# Substitutions in a nanobody against a PemK/MazF family toxin

Target, a bacterial type II toxin-antitoxin system PemK/MazF family toxin: MTGSTALQQGDVVWAELPKRQPPGQEQHGRRPVVVVGLPQLHQQLPHRLVVVVPLTRTNLRGPLCPSLQAGAGGLPAESTALVHQVTAVDERRIVGSLGRLAGTEFEPIRQGLLKLFS

Starting nanobody, numbered sequentially along the chain: QVQLQESGGGLVQPGGSLRLSCAASGLTFDLYLPSWYRQAPGKERELVATTQNIGDFRQYADSVKGRFTISRDNAKNTVSLQMNSLKPEDTAVYYCNLDAYTDRGTESYWGQGTQVTVSS

All structures and binding effects here are computed, and none has been measured.

## CDR3 and its flanking loops

The first mutant is D99→E + T106→I. Binder D99 forms a salt bridge with target R30, whose backbone hydrogen-bonds to binder T106. The predicted effect is unfavorable for binding, so the starting sequence remains the working design. No reliable pose emerges; lengthening the acid or removing the hydroxyl may disturb these polar contacts.

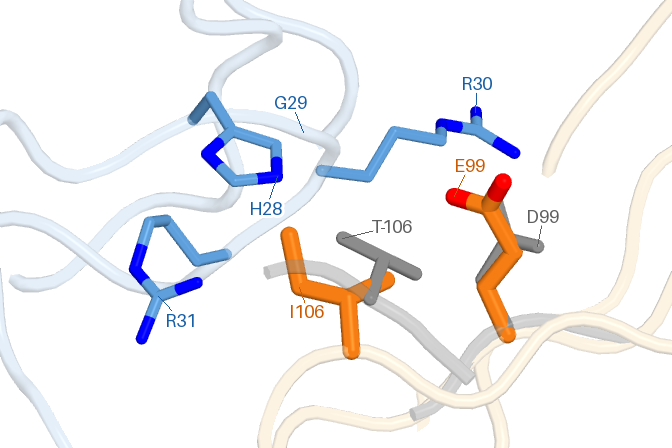
D99→E + T106→I overlaid on the earlier pose, with old side chains gray, new ones orange and target H28 to R31 blue. In every panel, a dashed line is a polar contact in that particular model; some don't hold up in repeat predictions, and the text doesn't count them.

D103→E + G105→M alters residues whose backbones hydrogen-bond to the target, D103 to Q27 and T56, and G105 to R31. Predicted engagement is reduced relative to the working design. Placement is uncertain, but the loop may need glycine's small size or backbone freedom.

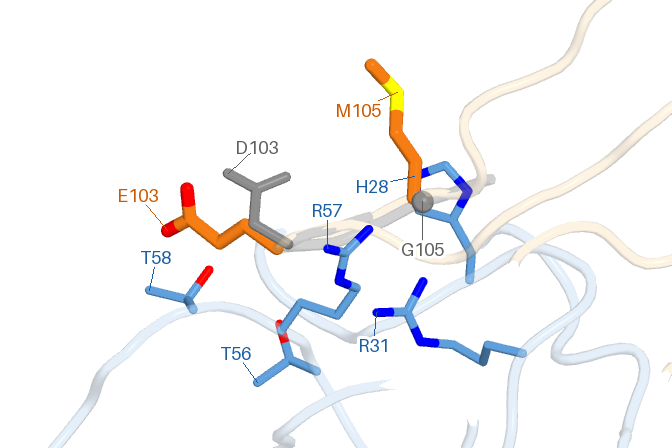
D103→E + G105→M near target H28, R31 and T56.

In D30→I + Y101→F, binder D30 originally grazes target P76. Binder Y101 lies against target W14, R31, P32, T56, R57 and P76, hydrogen-bonding to S79 and, through its backbone, to R57. The computed verdict is worsened binding, with no dependable pose. Phenylalanine lacks tyrosine's hydroxyl, a plausible cost, although neither substitution is isolated.

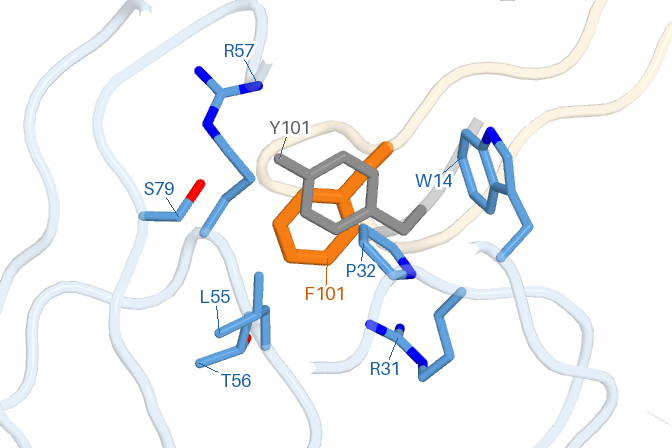
Y101→F among target W14, P32, R57 and S79.

T102→N + R104→T changes two residues with backbone hydrogen bonds to target R31; binder R104 also meets target Q25 and H28. The modelled effect on binding is unfavorable. New contacts are unresolved, but side chains influence loop shape and could thereby misalign backbone bonds.

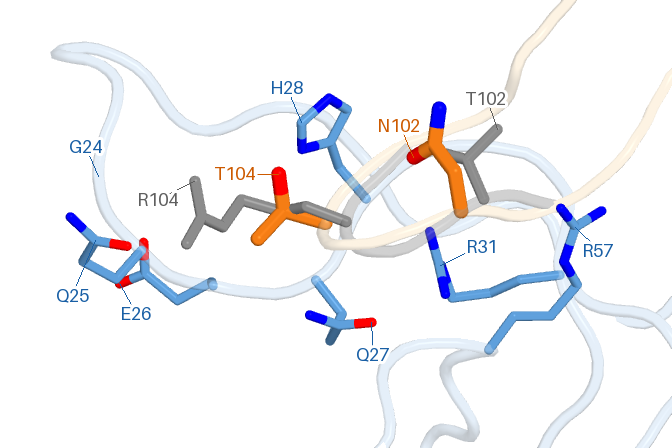
T102→N + R104→T beside target Q25, H28 and R31.

Q52→I + Y101→D replaces a glutamine bonded to the backbone of target S97 and the tyrosine beside target P32. Expected engagement falls below that of the working design. The mutant docks ambiguously, perhaps because aspartate puts a charge where a ring was sheltered.

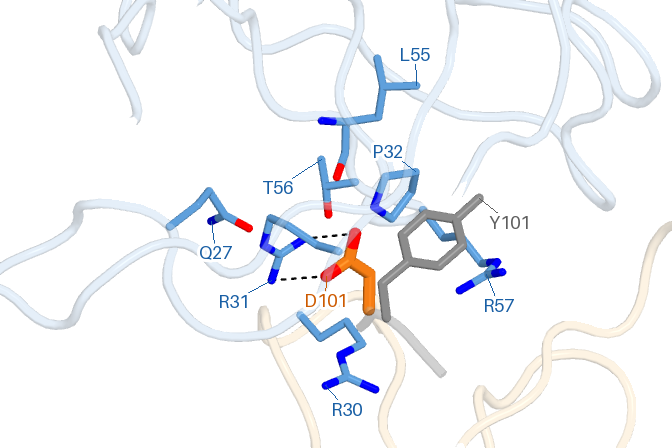
Y101→D with target R31, P32 and R57.

L33→W + Y101→I changes two residues resting against target W14. Binding is predicted to worsen, and no clear arrangement emerges. Tryptophan may crowd this surface, while branched isoleucine may substitute poorly for a flat ring.

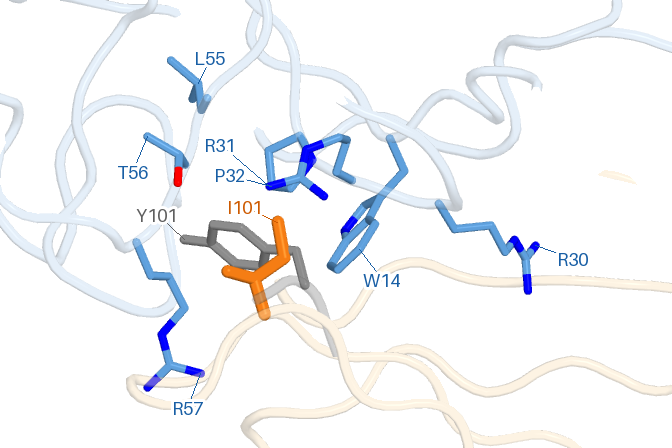
Y101→I overlaid on the earlier pose, near target W14, P32 and R57.

L31→I + G105→R involves the leucine touching target P76 and the glycine bonded to target R31. The computed effect is unfavorable for binding. The pose is unreliable, though an arginine so near target R31 could add charge repulsion to crowding.

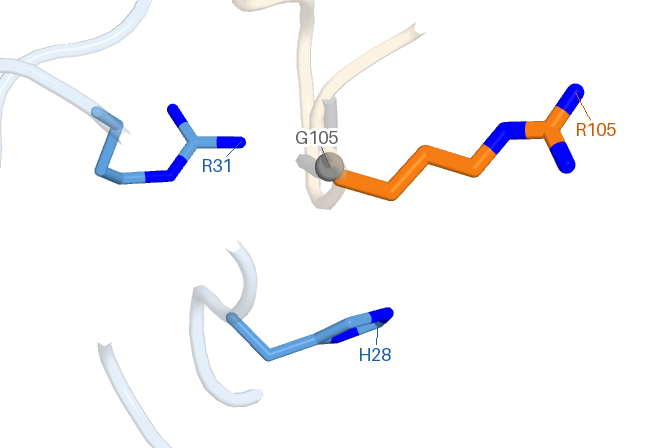
G105→R beside target H28 and R31.

D99→S + G105→L replaces the acid paired with target R30 and the same glycine. Modelled engagement is lower than in the working design, without a settled pose. Either the missing charge or the added bulk could be responsible.

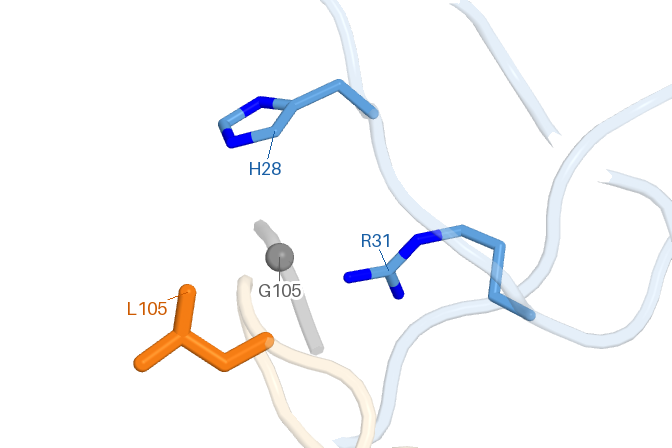
G105→L beside target H28 and R31.

Y101→D + R104→H exchanges the tyrosine bonded to target S79 and the arginine lying against target Q25. The predicted verdict is poorer binding. Contacts cannot be assigned, but loss of the ring's broad packing is a likely contributor.

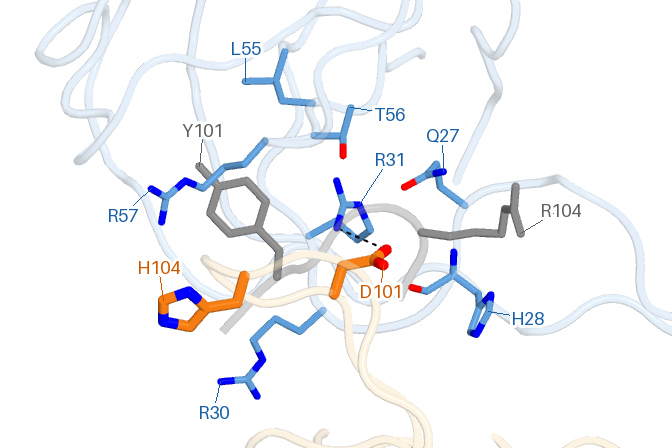
Y101→D + R104→H near target H28, R31 and R57.

R104→H + G105→T alters the stretch whose backbone bonds to target H28 and R31. The expected effect on binding is unfavorable, and the geometry is uncertain. Beta-branched threonine may restrict a turn that glycine permits.

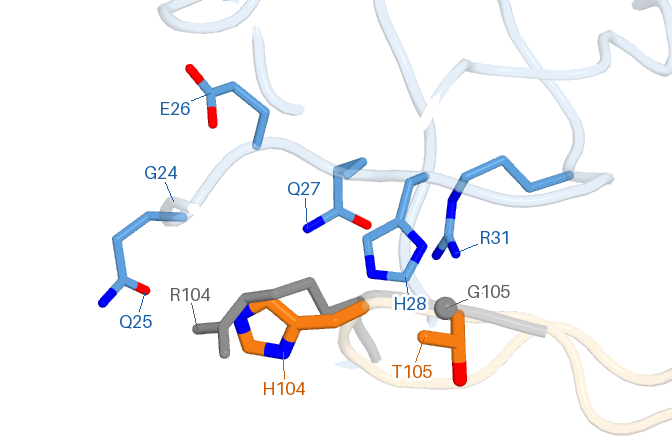
R104→H + G105→T near target Q25, H28 and R31.

Y101→W + G105→I enlarges two residues that contact target R31. Predicted engagement drops relative to the working design. No convincing pose is found; tryptophan keeps an aromatic surface, but either larger side chain may exceed the available space.

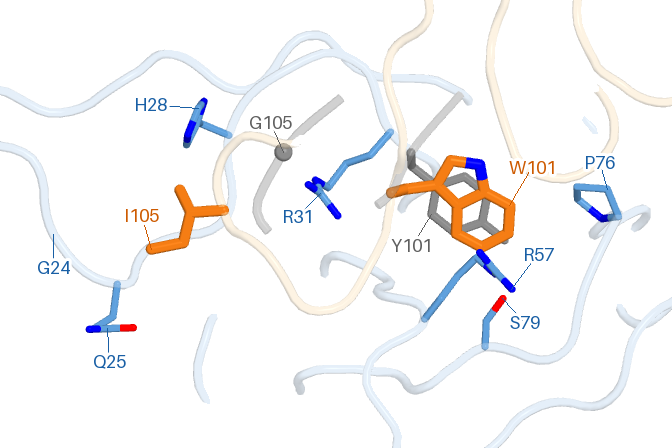
Y101→W + G105→I with target H28, R31, P76 and S79.

L31→I + Y101→M changes two residues touching target P76. Binding worsens in the prediction, which leaves the interface undefined. Flexible methionine may be unable to reproduce tyrosine's rigid face and polar tip.

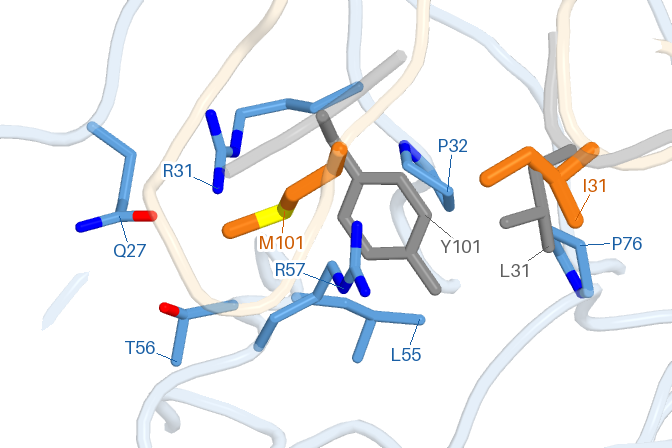
L31→I + Y101→M overlaid on the earlier pose, near target P32, R57 and P76.

Y101→M + R104→W pairs that methionine with replacement of the arginine contacting target Q25 and H28. The modelled effect is unfavorable for binding, again without a trustworthy pose. Hydrophobic bulk alone seems insufficient here, and the starting sequence is still the working design.

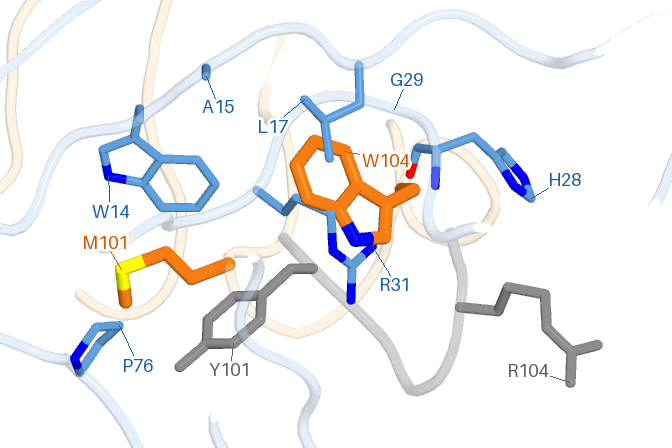
Y101→M + R104→W overlaid on the earlier pose, near target W14, H28 and R31.

## The CDR2 edge and CDR1

In Q52→S + F57→D, the original glutamine bonds to the backbone of target S97, and the phenylalanine covers target G96 and S97. Predicted engagement is greatly improved, and both substitutions enter the working design.

Binder S52 and D57 now touch target G96, and D57 hydrogen-bonds to the backbone of target S97. Binder D30 gains a salt bridge with target R57 and packing against P76, while binder L31 reaches target W14. Binder Q59 loses its bond to target G96, and binder Y101 loses its packing with target R31 and backbone bond to R57. Smaller polar residues may suit this exposed backbone and let CDR1 settle closer, though their separate contributions are unknown.

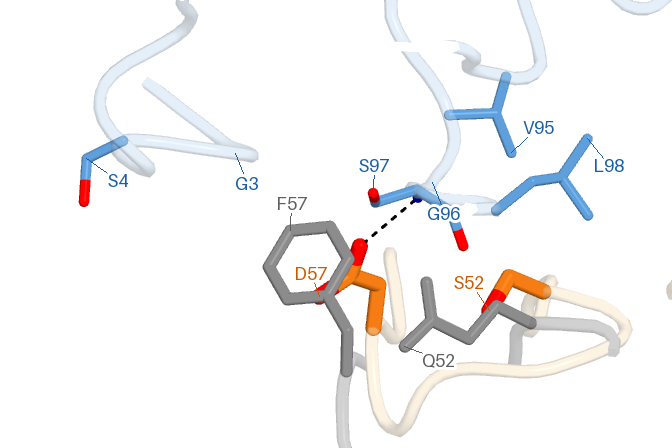
Q52→S + F57→D beside target V95, G96, S97 and L98.

Y32→G + D57→N replaces a tyrosine that only brushes target W14 and the aspartate contacting target G96 and S97. The computed verdict is much improved binding, and this mutant becomes the working design.

The pose shifts, leaving binder N57 without a persistent contact and G32 still skimming target W14. Gains include a backbone hydrogen bond from binder L33 to target R30 and packing of binder I54 against target G96. Binder D30 loses its salt bridge, and binder L31 leaves target W14 and L98. Neither that bridge nor the hydrogen bond from binder D57 therefore appears essential. Removing the tyrosine may let CDR1 reseat, but contacts at the substituted positions do not explain the gain.

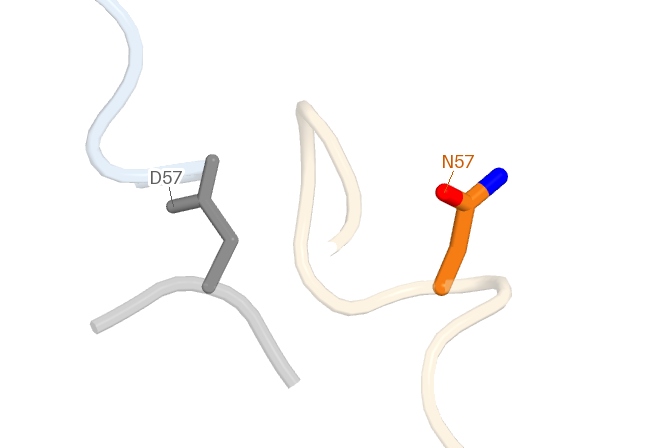
D57→N, with the previous binder overlaid on the new pose.

## Contacts across the three loops

I54→V + D103→I changes the isoleucine against target G96 and the aspartate that now touches target R57 and bonds through its backbone to target T58. The predicted effect is strongly unfavorable for binding, so neither is kept. Placement is unreliable; valine may fall short of its partner, or isoleucine may suit the polar surroundings poorly.

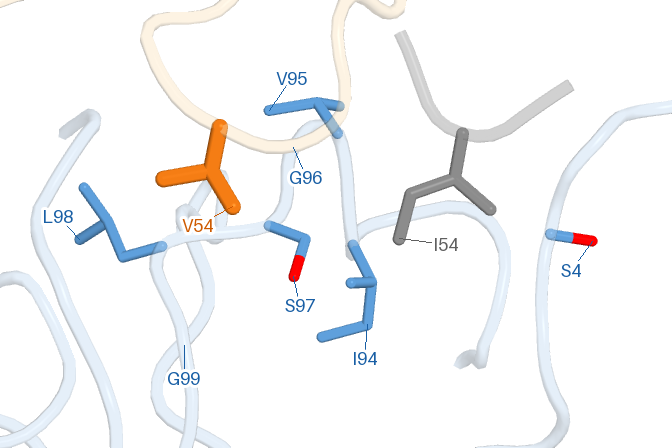
I54→V overlaid on the earlier pose, near target V95, G96 and S97.

D30→Y + Y101→V replaces the aspartate against target P76 and the tyrosine now surrounded by target W14, R31, P32, L55, T56 and R57. Modelled engagement falls far below that of the working design, with no defined pose. Valine probably underfills this pocket, although added bulk at binder position 30 may also matter.

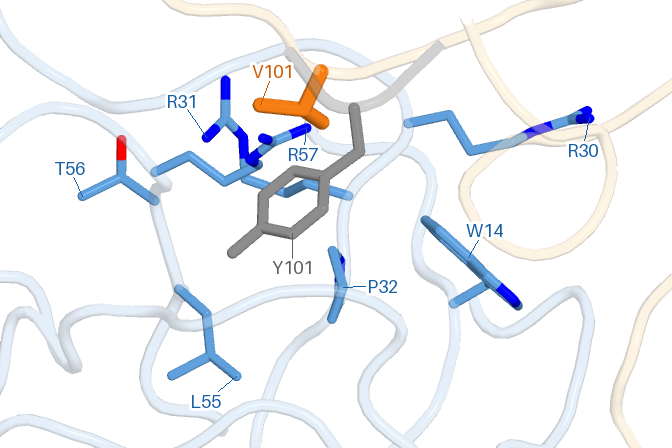
Y101→V overlaid on the earlier pose, among target W14, P32, L55 and R57.

G32→V + Y101→F alters the glycine near target W14 and the tyrosine hydrogen-bonded to target S79 and the T56 backbone. The predicted verdict is much worse binding. New contacts are uncertain; the missing hydroxyl or a stiffer CDR1 could each contribute.

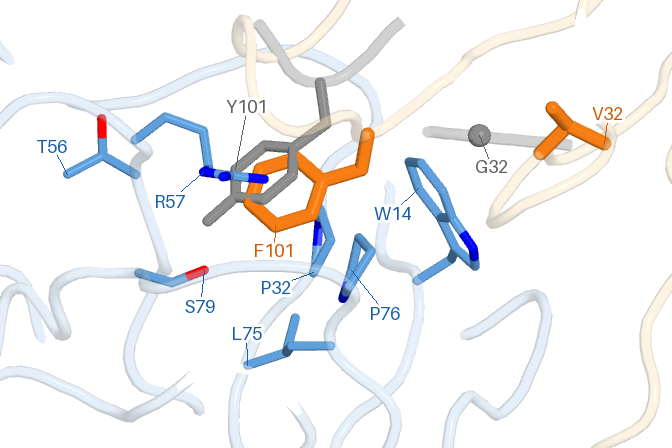
G32→V + Y101→F near target W14, T56 and S79.

G55→T + Y101→S changes a glycine in faint contact with target T2 and the same pocket tyrosine. The expected effect on binding is strongly unfavorable, and the working design stands. No credible pose results; serine retains a hydroxyl but is probably too short to fill the pocket or reach the same partners.

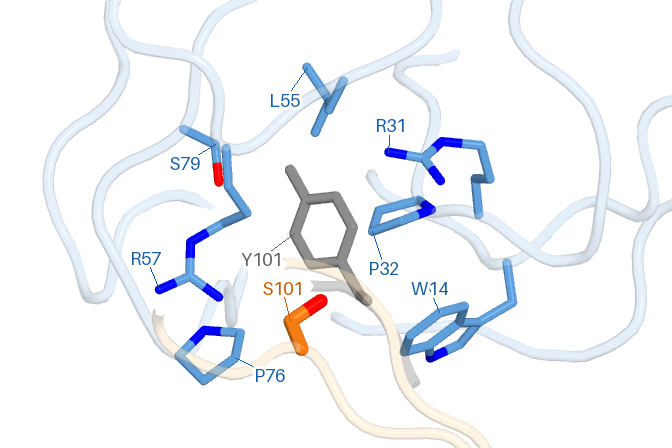
Y101→S among target W14, P32, L55 and S79.

## The whole interface

The best design carries Y32→G + Q52→S + F57→N relative to the start. Its predicted binding is far better, and its interface is modelled with confidence.

Final nanobody: QVQLQESGGGLVQPGGSLRLSCAASGLTFDLGLPSWYRQAPGKERELVATTSNIGDNRQYADSVKGRFTISRDNAKNTVSLQMNSLKPEDTAVYYCNLDAYTDRGTESYWGQGTQVTVSS

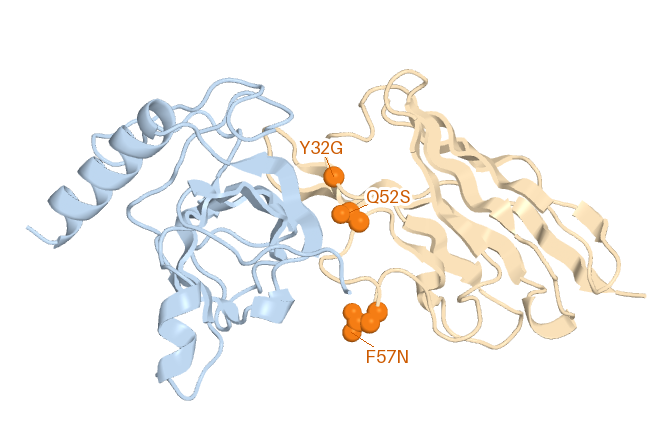
The final complex, with the target pale blue, the binder pale orange and side chains that differ from the start as orange spheres.

The predictions favor tyrosine at binder position 101, with its ring among target W14, R31, P32 and L55 to R57, and hydrogen bonds to target T56, R57 and S79. Polar neighbours support it: binder D103 meets target R57 and T58, and binder T106 meets target G29 and R30. Aliphatic residues extend the interface, with binder L33 against target W14, R30 and V95, and binder I54 against target G96. Binder D30 and L31 both cover target P76.

The predictions also favor glycine at binder position 32 and small polar residues at 52 and 57, even without close contacts of their own. They disfavor every tested mutant that replaces binder Y101, enlarges G105 or otherwise changes CDR3. Because substitutions come in pairs, these preferences are inferences, but they point toward preserving CDR3 and trimming bulk at those flanking positions.